# Reading a nanobody's grip on a RAMA domain-containing protein, edit by edit

A phenylalanine on a β-strand is the landmark of this binding site. It is large, flat and greasy, and it lies where the first and third loops of a nanobody can both reach it. Around it the surface is mixed: acidic residues on the neighboring strands, a nonpolar loop to one side, and a helix offering serine, glutamine and asparagine.

The target is a RAMA domain-containing protein from Chitinophagaceae, and the binder is a single-domain antibody (VHH). Everything below, structures and binding outcomes alike, is computed; nothing here has been measured.

Target sequence: MSLSANTLKKTSITLKMLIDVGLLHAGQEIFCENPSIKGVINLDGSITVNVDGKDCHFEYLSGAARHIEKRSLNGWLYWHTSIEGEKFCIGSFRDQYLLNEKKPL

Starting binder sequence: QVQLQESGGGLVQPGGSLRLSCAASGSDISNIYMGWYRQAPGKQRELVAAISVVGYTSYADSVKGRFTISRDNAKNTVYLQMNSLKPEDTAVYYCTAIDLFRSKKYWGQGTQVTVSS

Predicted complex (target, then binder):
């Protein structure tokens, strides 16, 4: 690796970035299963999740997942959304974003 | 707008193989989530196989180990290789495409697969 030791990759993709390019949108419903919990993505890329009838605010997908599961886990894989009945983990949208950056016009 | 055309269906004996093809037009499938659904008479349409834009695949439990989805982005085509076919696999098979930017799902016309002696 010829770069400096503090090499910054485009691995810190945020939900805000996905909203900005139109892959996700404010109000996008998200959910997990076992337990079945629903939430929404906010305009600023934060998440509001309904836990036991109470709306809880989180800055990141992984923070919301940790709140529910009481352990660290990958929020991009934990949370899902649905498009016309087909389930996608939110990481699918990050994959799409990264793929588009590799294919300049 | 994506248009999808399936081919490769037909009649096959139990234990046989078929390869379904789905030719896409109107968009480059390299950026599109692709899949196959099937619907048997009197049953609900079910997802059979899917392939992500980065090549991750998933399968229904009933076909896992027997069916393989693949894509050839250069030919703008998705395939479903179906091996060890059973009468229960008899259905109309539909190719699907999901455009994550538009949150839209597109369907082909369907191709009939019949597994019978």
């Amino acid at each position: 690796m010829s770069l400096s030791a503090n090499t910054l990759k485009k691995t810190s993709i945020t939900l805000k970035m996905l909203i900005d390019v139109g892959l996700l949108h404010a109000g996008q419903e998200i959910f997990c299963e076992n337990p079945s919990i629903k939430g929404v993505i906010n305009l600023d890329g934060s998440i509001t999740v309904n836990v036991d009838g109470k709306d809880c605010h989180f800055e990141y997908l992984s923070g919301a997942a940790r709140h529910i599961e009481k352990r660290s886990l990958n929020g991009w894989l934990y949370w899902h959304t649905s498009i016309e009945g087909e389930k996608f983990c939110i990481g699918s949208f990050r994959d799409q974003y990264l793929l588009n950056e590799k294919k300049p016009l | 707008q994506v248009q999808l055309q399936e081919s490769g269906g037909g009649l096959v004996q139990p234990g046989g193989s078929l390869r379904l093809s789905c030719a896409a037009s109107g968009s480059d499938i390299s950026n599109i989530y692709m899949g196959w659904y099937r619907q048997a008479p009197g049953k609900q349409r079910e997802l059979v196989a899917a392939i992500s834009v980065v090549g991750y695949t998933s399968y229904a439990d009933s076909v896992k180990g027997r069916f393989t989805i693949s894509r050839d982005n250069a030919k703008n085509t998705v395939y479903l290789q179906m091996n060890s076919l059973k009468p229960e696999d008899t259905a109309v098979y539909y190719c699907t495409a999901i455009d994550l930017f538009r949150s839209k799902k597109y369907w082909g016309q369907g191709t009939q697969v019949t597994v019978s002696s």

Numbering is sequential along each chain shown, not a standard antibody scheme.

The landmark is the target's Phe88. In the starting model, the binder's Tyr33 (CDR1), Ile98 and Leu100 (both CDR3) all pack against it. Nearby, Lys105 in CDR3 forms a salt bridge with the target's Glu86, and framework Tyr37 hydrogen-bonds to the same residue. Phe101, further along CDR3, rests on Leu23 and Asn100 of the target. Val53 and Val54 in CDR2 cover the helix at Gln96, Leu99 and Asp95.

Each trial makes one edit to the template, meaning the best design so far. An edit joins the template only if the prediction favors it.

## V54K

Val54 sits in CDR2, where its small nonpolar side chain packs against the target's Asp95. Lysine is longer and positively charged, so a new attraction to that aspartate is conceivable. What consequence does V54K have for the binding of the nanobody to its target?

Binding is predicted to become weaker, and the template keeps Val54. The model finds no reliable placement for the variant, so there are no trustworthy new contacts to read. Opposite charges nearby are evidently not enough for a predicted gain; the long, charged chain may simply suit this spot less well than compact valine.

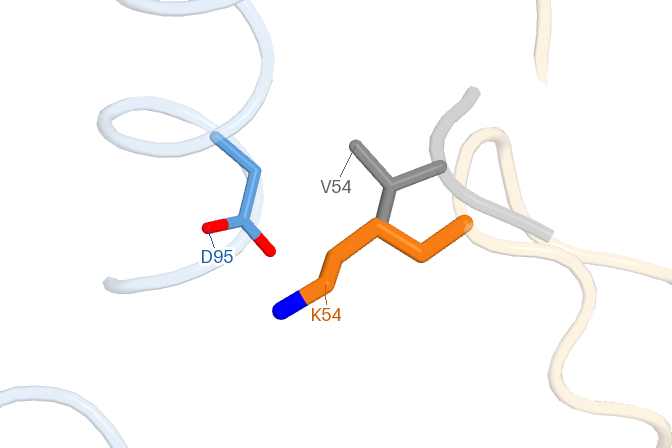
Close-up of V54K beside the target's Asp95, with the old side chain in gray, the new one in orange and the target residue in blue. The close-ups each come from a single predicted structure, whose polar contacts are dashed; the text goes by what most predictions agree on, which may be fewer bonds.

## Y33F

Tyr33, in CDR1, lays its ring against the target's Phe88. Phenylalanine keeps the ring and removes only the hydroxyl group. Would the Y33F variant bind the target better or worse than the template?

Worse, according to the prediction, so Tyr33 stays. The new Phe33 still packs on Phe88 and also meets Ser92. Elsewhere, Tyr37 and Lys105 gain packing on Glu86, but Ile98 loses its contact with Ile83, and the backbone hydrogen bond from Lys105 to Glu84 disappears. Packing at position 33 is therefore not what is lost. One inference is that a purely nonpolar ring is less suitable here than one with a polar group.

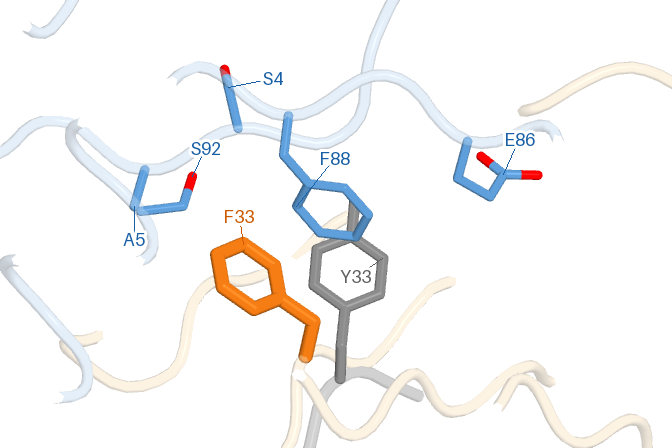
Close-up of Y33F, with the target's Glu86, Phe88 and Ser92 among the residues drawn.

## F101E

Phe101, in CDR3, packs on the target's Leu23 and Asn100. Glutamate would replace its aromatic ring with a shorter, negatively charged chain. Is the F101E variant a stronger or weaker binder than the template?

It is predicted to be much weaker, and the edit is dropped. No dependable arrangement of the complex emerges, so the replacement's contacts cannot be described. The likely reason is the swap of a broad nonpolar surface for a charge beside nonpolar Leu23, with no positively charged partner among the contacts Phe101 had made.

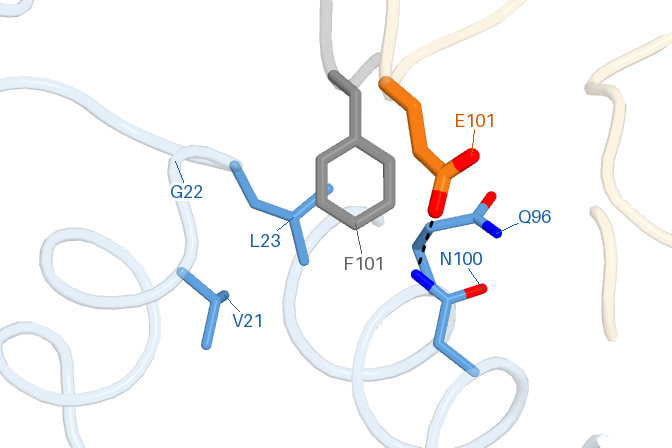
Close-up of F101E, with the target's Leu23, Gln96 and Asn100 among the residues drawn.

## I98V

Ile98, in CDR3, touches the target's Ile83, Glu86 and Phe88. Valine has the same branched, nonpolar character but is one carbon smaller. What happens to binding if we go with I98V?

It is predicted to improve, and Val98 enters the template. The new side chain keeps its packing on Ile83 and Phe88 but gives up Glu86. The backbone hydrogen bond from Asn31 to Gln96 is also lost. The listed contacts only shrink, so they do not explain the gain. A slightly smaller side chain may fit more comfortably, but that remains a guess.

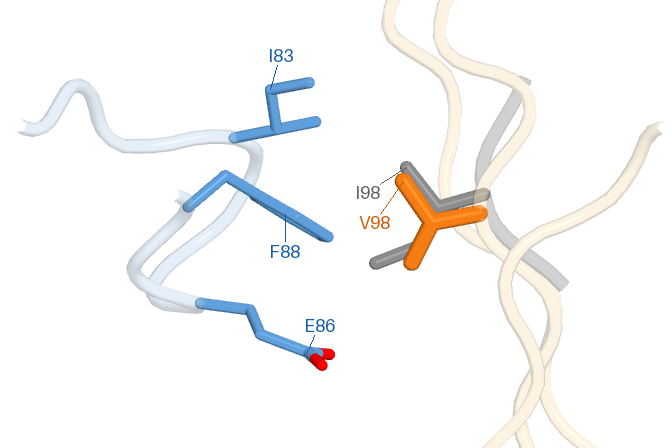
Close-up of I98V, with the target's Ile83, Glu86 and Phe88 drawn.

## F101L

In the current template, Phe101 packs on the target's Leu23, Gln96 and Asn100. Leucine is also nonpolar, but it is smaller and has no aromatic ring. Would F101L tighten or loosen the grip on the target?

It would loosen it, the prediction says, so Phe101 remains. Leu101 still packs on Leu23 but no longer touches Gln96 or Asn100, and framework Leu47 loses its packing on Glu86. Leucine probably offers too little surface to span both the nonpolar loop and the polar helix residues. Being nonpolar is not sufficient at this position.

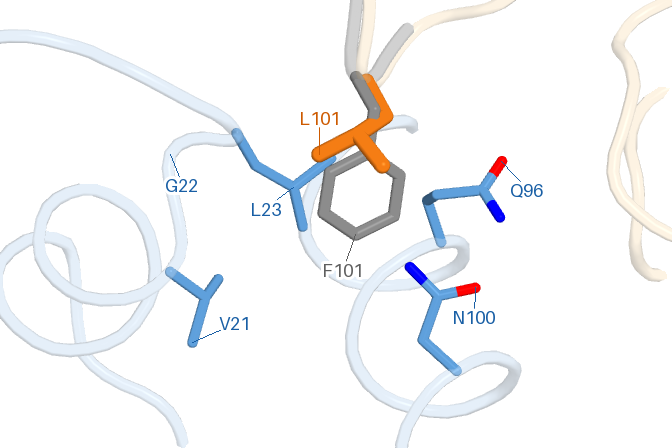
Close-up of F101L, with the target's Leu23, Gln96 and Asn100 among the residues drawn.

## S30Y

Ser30 lies in CDR1, where the starting model shows it hydrogen-bonding to the target's Lys103. Tyrosine keeps a hydroxyl but adds a large ring. We are trying to decide which designs to keep, so should the S30Y variant be expected to bind the target worse than the template?

No, about the same, though with no predicted gain the template keeps Ser30. Tyr30 packs on Lys103 instead of hydrogen-bonding to it. Nearby, Tyr33 picks up a hydrogen bond to Glu86, and Tyr37 gains packing on that residue. The exchange of one kind of contact with Lys103 for another may roughly balance out, and the extra contacts elsewhere bring no clear predicted benefit.

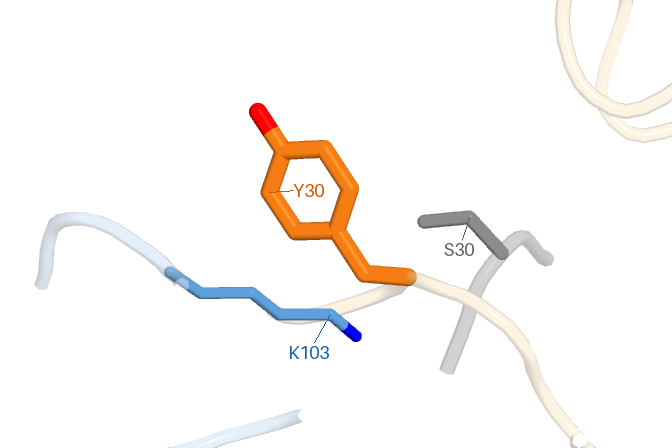
Close-up of S30Y beside the target's Lys103.

## L100G

Leu100, in CDR3, packs on the target's Phe88, Ser92 and Phe93. Glycine has no side chain beyond a hydrogen, so this edit asks how much that packing matters. What consequence does L100G have for the binding of the nanobody to its target?

Binding is predicted to become far weaker, and Leu100 stays. The model no longer gives a trustworthy pose, so no replacement contacts can be listed. The plainest inference is that the site needs the nonpolar bulk leucine supplies between two phenylalanines. Glycine also makes a loop more flexible, which could add to the damage.

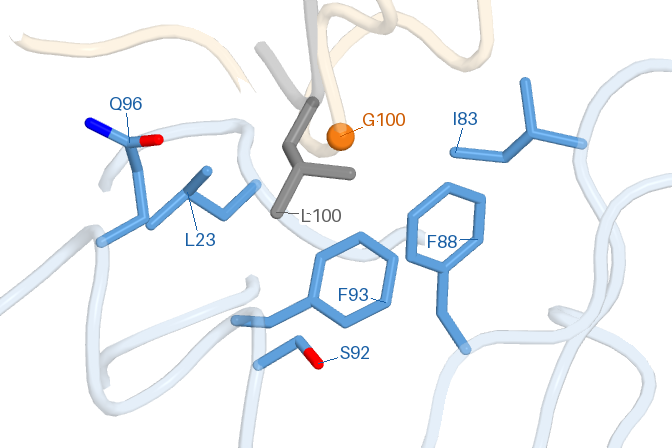
L100G laid onto the earlier design's pose, with the target's Phe88, Ser92 and Phe93 among the residues drawn.

## Y33M

Position 33 is still tyrosine, packed on the target's Phe88. Methionine is long, flexible and nonpolar, and it has no ring. Would the Y33M variant bind the target better or worse than the template?

Worse, by the prediction, and Tyr33 is retained. Met33 touches Phe88 and Ser92, the same pair that Phe33 reached, while Leu100 loses its own contact with Phe88. As with Y33F, an added contact with Ser92 does not rescue the design. Both variants lack tyrosine's polar group, which fits the idea that some polarity helps here.

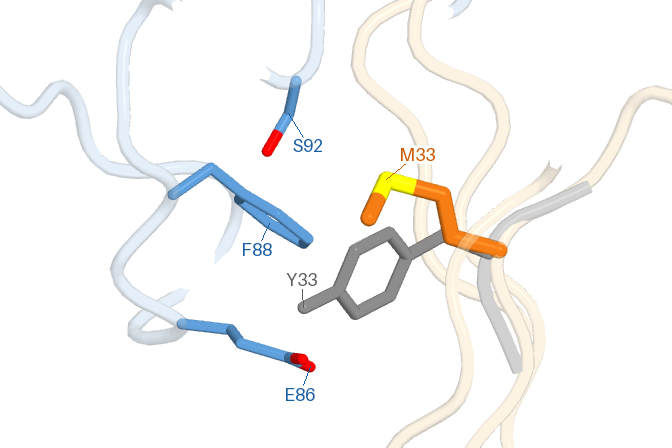
Close-up of Y33M, with the target's Glu86, Phe88 and Ser92 drawn.

## S103Q

Ser103 is a small CDR3 residue whose listed contact is packing on the target's Ile83. Glutamine extends much further and ends in an amide, which can both give and accept hydrogen bonds. Is the S103Q variant a stronger or weaker binder than the template?

Stronger, the prediction says, and Gln103 joins Val98 in the template. Its side chain hydrogen-bonds to the backbone of Leu23 and to Gln28, while packing on Ile83 and Phe93. The likely reason is reach combined with polarity: the longer chain covers nonpolar neighbors and still places its amide among polar partners.

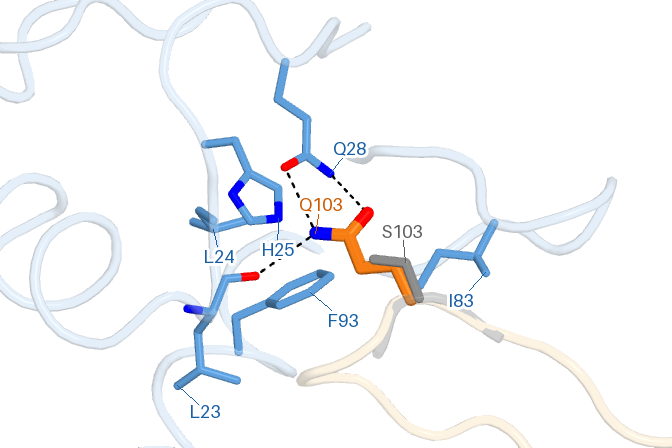
Close-up of S103Q, with the target's Leu23, Gln28, Ile83 and Phe93 among the residues drawn.

## Q103I

Gln103 now holds hydrogen bonds to the Leu23 backbone and Gln28, plus packing on the target's Ile83 and Phe93. Isoleucine could suit those two nonpolar neighbors, but it cannot hydrogen-bond through its side chain. What happens to binding if we go with Q103I?

It is predicted to get much weaker, so Gln103 stays. The complex has no reliable modelled pose, and any new packing is therefore unknown. The likely cost is the loss of the amide, which leaves polar groups on the target without their partner.

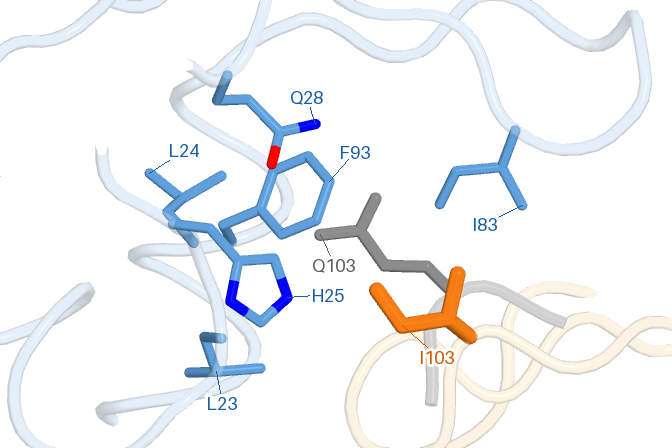
Close-up of Q103I, with the target's Leu23, Gln28, Ile83 and Phe93 among the residues drawn.

## F101W

Phe101 in the template packs on the target's Leu23, Gln96 and Asn100. Tryptophan is larger, still aromatic, and carries an N–H group capable of hydrogen bonding. Would F101W tighten or loosen the grip on the target?

It would tighten it, according to the prediction, and Trp101 enters the template. The new residue keeps all three contacts, adds packing on Val21 and Gly22, and hydrogen-bonds to Asn100. Asn31 in CDR1 also gains a hydrogen bond to Asn100. A broader aromatic surface with one polar group plausibly suits this mixture of nonpolar loop and polar helix.

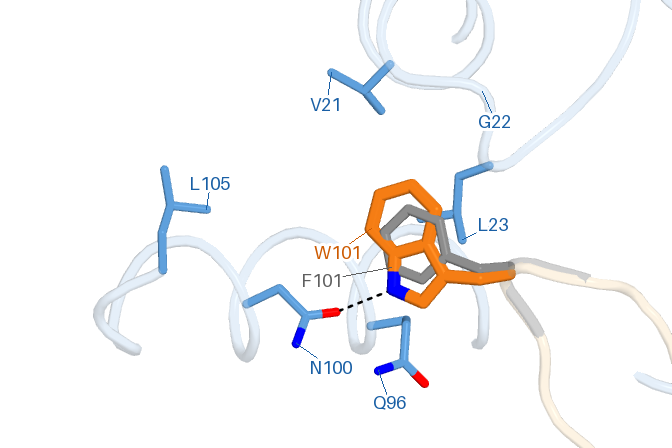
Close-up of F101W, with the target's Val21, Gly22, Leu23, Gln96 and Asn100 among the residues drawn.

## Y33H

Tyr33 once more faces the target's Phe88. Histidine is smaller, but it keeps an aromatic ring and builds polarity into the ring itself. With a decision to make about which designs to keep, should we expect the Y33H variant to bind worse than the template?

No, it is predicted to bind better, and His33 is carried forward. Its listed contact is the same as before, packing on Phe88, so the contacts do not account for the improvement. A compact ring that is both aromatic and polar may suit the spot, which would also fit the poorer predictions for phenylalanine and methionine.

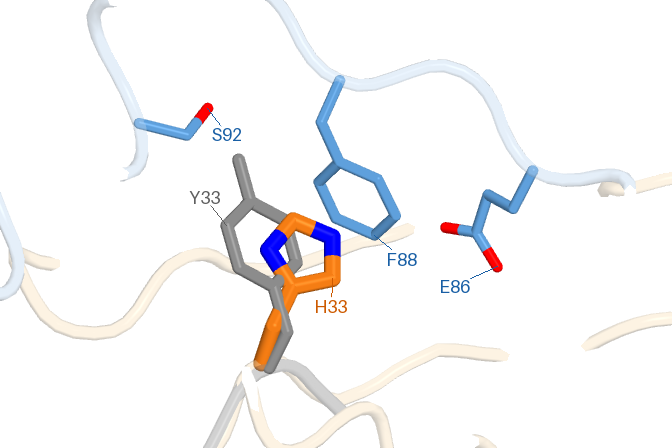
Close-up of Y33H, with the target's Glu86, Phe88 and Ser92 drawn.

## N31I

Asn31, in CDR1, hydrogen-bonds to the target's Asn100 and packs on Leu105. Isoleucine gives up the polar amide for a branched nonpolar chain. What consequence does N31I have for the binding of the nanobody to its target?

None of note: predicted binding is about unchanged, and the template keeps Asn31. Ile31 packs on Leu99, and its backbone hydrogen-bonds to Gln96. Val53 also gains packing on Asp95. The new contacts may offset the lost ones, since this edge of the site offers both nonpolar and polar neighbors.

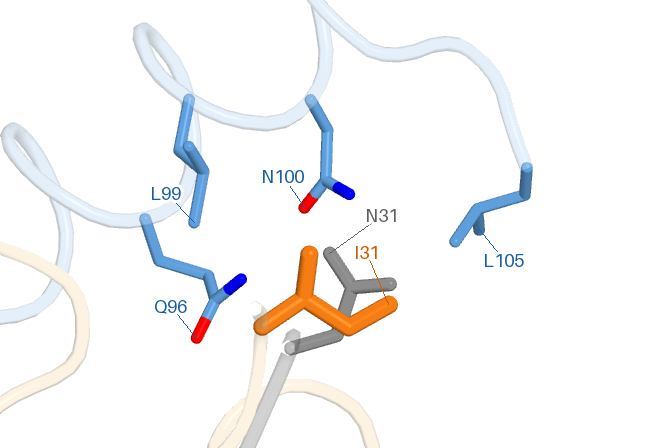
Close-up of N31I, with the target's Gln96, Leu99, Asn100 and Leu105 drawn.

## L100V

Leu100 now packs on the target's Phe88, Ser92, Phe93 and Gln96. Valine is nonpolar too, only shorter. Would the L100V variant bind the target better or worse than the template?

Far worse, the prediction says, and Leu100 stays. Val100 keeps Phe93 and Gln96 but loses Phe88 and Ser92, while Val53 drops its packing on Gln96. The shorter side chain probably cannot cover the whole patch. The small trim that is favorable at position 98 is costly here.

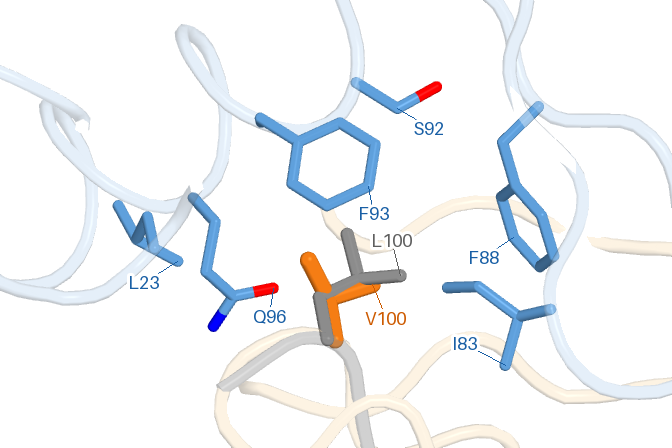
Close-up of L100V, with the target's Phe88, Ser92, Phe93 and Gln96 among the residues drawn.

## Q103V

Gln103 still bonds to the Leu23 backbone and Gln28 while packing on the target's Ile83 and Phe93. Valine is shorter and has no polar group in its side chain. Is the Q103V variant a stronger or weaker binder than the template?

Weaker, by prediction, so Gln103 is kept. Val103 retains only the packing on Ile83. Leu100 also loses contact with Gln96, and Lys105 loses its packing on Glu86. As with Q103I, the missing side-chain hydrogen bonds are the likeliest cost, here accompanied by a loss of reach.

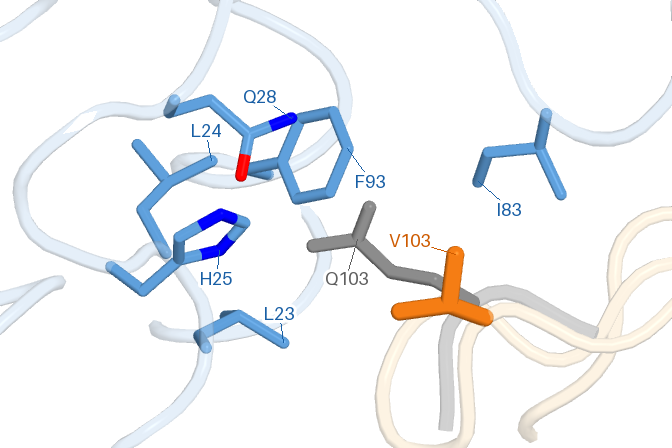
Close-up of Q103V, with the target's Leu23, Gln28, Ile83 and Phe93 among the residues drawn.

## L100M

Leu100 covers the target's Phe88, Ser92, Phe93 and Gln96. Methionine is similarly nonpolar, but longer and more flexible. What happens to binding if we go with L100M?

Nothing much: it is predicted to stay roughly the same, and the template keeps leucine. Met100 touches the same four residues. Around it, Asn31 and Trp101 lose their hydrogen bonds to Asn100, and Trp101 no longer packs there. In exchange, Val2 and Ser27 pack on Leu105, and Ser27's side chain bonds to the backbone of Pro104. Similar nonpolar bulk at position 100 probably preserves the core contact while the edges rearrange.

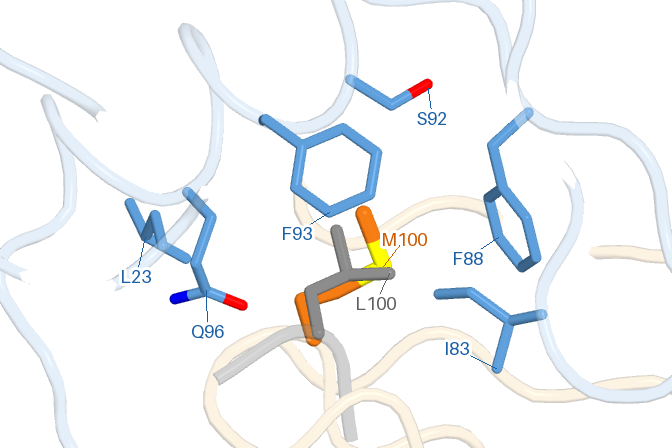
Close-up of L100M, with the target's Phe88, Ser92, Phe93 and Gln96 among the residues drawn.

## W101F

Trp101 packs on the target's Val21, Gly22, Leu23, Gln96 and Asn100, and hydrogen-bonds to Asn100. Phenylalanine keeps an aromatic ring but loses size and the N–H group. Would W101F tighten or loosen the grip on the target?

It would loosen it, the prediction says, and Trp101 stays. Phe101 packs only on Leu23. Asn31 trades its hydrogen bond to Asn100 for one to Lys103, and Leu100 loses contact with Gln96. Less surface and no hydrogen-bonding group are the likely reasons, in line with the gain predicted for the reverse edit.

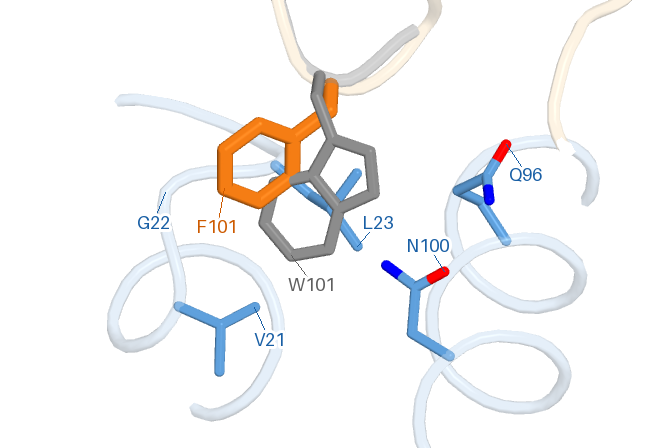
Close-up of W101F, with the target's Val21, Gly22, Leu23, Gln96 and Asn100 drawn.

## The design that emerges

The best design combines I98V, S103Q, F101W and Y33H. It is predicted to bind far better than the starting nanobody, and its modelled interface is confident.

Final binder sequence: QVQLQESGGGLVQPGGSLRLSCAASGSDISNIHMGWYRQAPGKQRELVAAISVVGYTSYADSVKGRFTISRDNAKNTVYLQMNSLKPEDTAVYYCTAVDLWRQKKYWGQGTQVTVSS

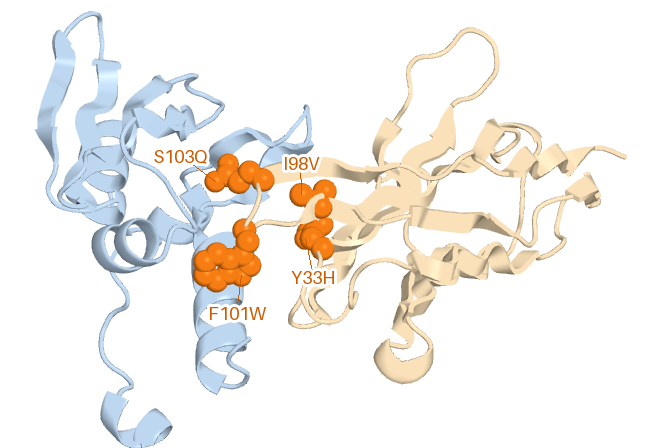
The whole final complex, with the target in pale blue, the binder in pale orange, and the side chains that differ from the start shown as orange spheres.

## What this target wants from a binder

The predictions favor a CDR3 that does most of the work. Position 101 wants a large aromatic side chain: tryptophan is favored over phenylalanine, phenylalanine over leucine, and glutamate is strongly disfavored. Position 100 wants a nonpolar chain long enough to cover Phe88 through Phe93 on the target. Leucine and methionine look equivalent, while valine and glycine are far worse.

Position 103 favors glutamine, which can hydrogen-bond to the target's Leu23 backbone and Gln28 while packing on Ile83 and Phe93. Valine and especially isoleucine are poor substitutes for it. At position 98, valine is favored over isoleucine, though the contacts don't say why.

In CDR1, position 33 favors histidine over tyrosine, and tyrosine over phenylalanine or methionine. A polar aromatic ring against Phe88 is a reasonable reading, not a proven rule. Positions 30 and 31 look tolerant of the single edits tried. In CDR2, valine at position 54 is favored over lysine, despite the target's nearby Asp95.

Tyr37, Leu47, Val53 and Lys105 were never edited. Their modelled contacts, notably the salt bridge from Lys105 to Glu86, make them sensible to keep, but their importance is untested. Overall, the predictions favor filling the nonpolar patches fully, pairing polar groups where the target offers partners, and avoiding side chains that are too short at position 100, charged at 101, or purely nonpolar at 103.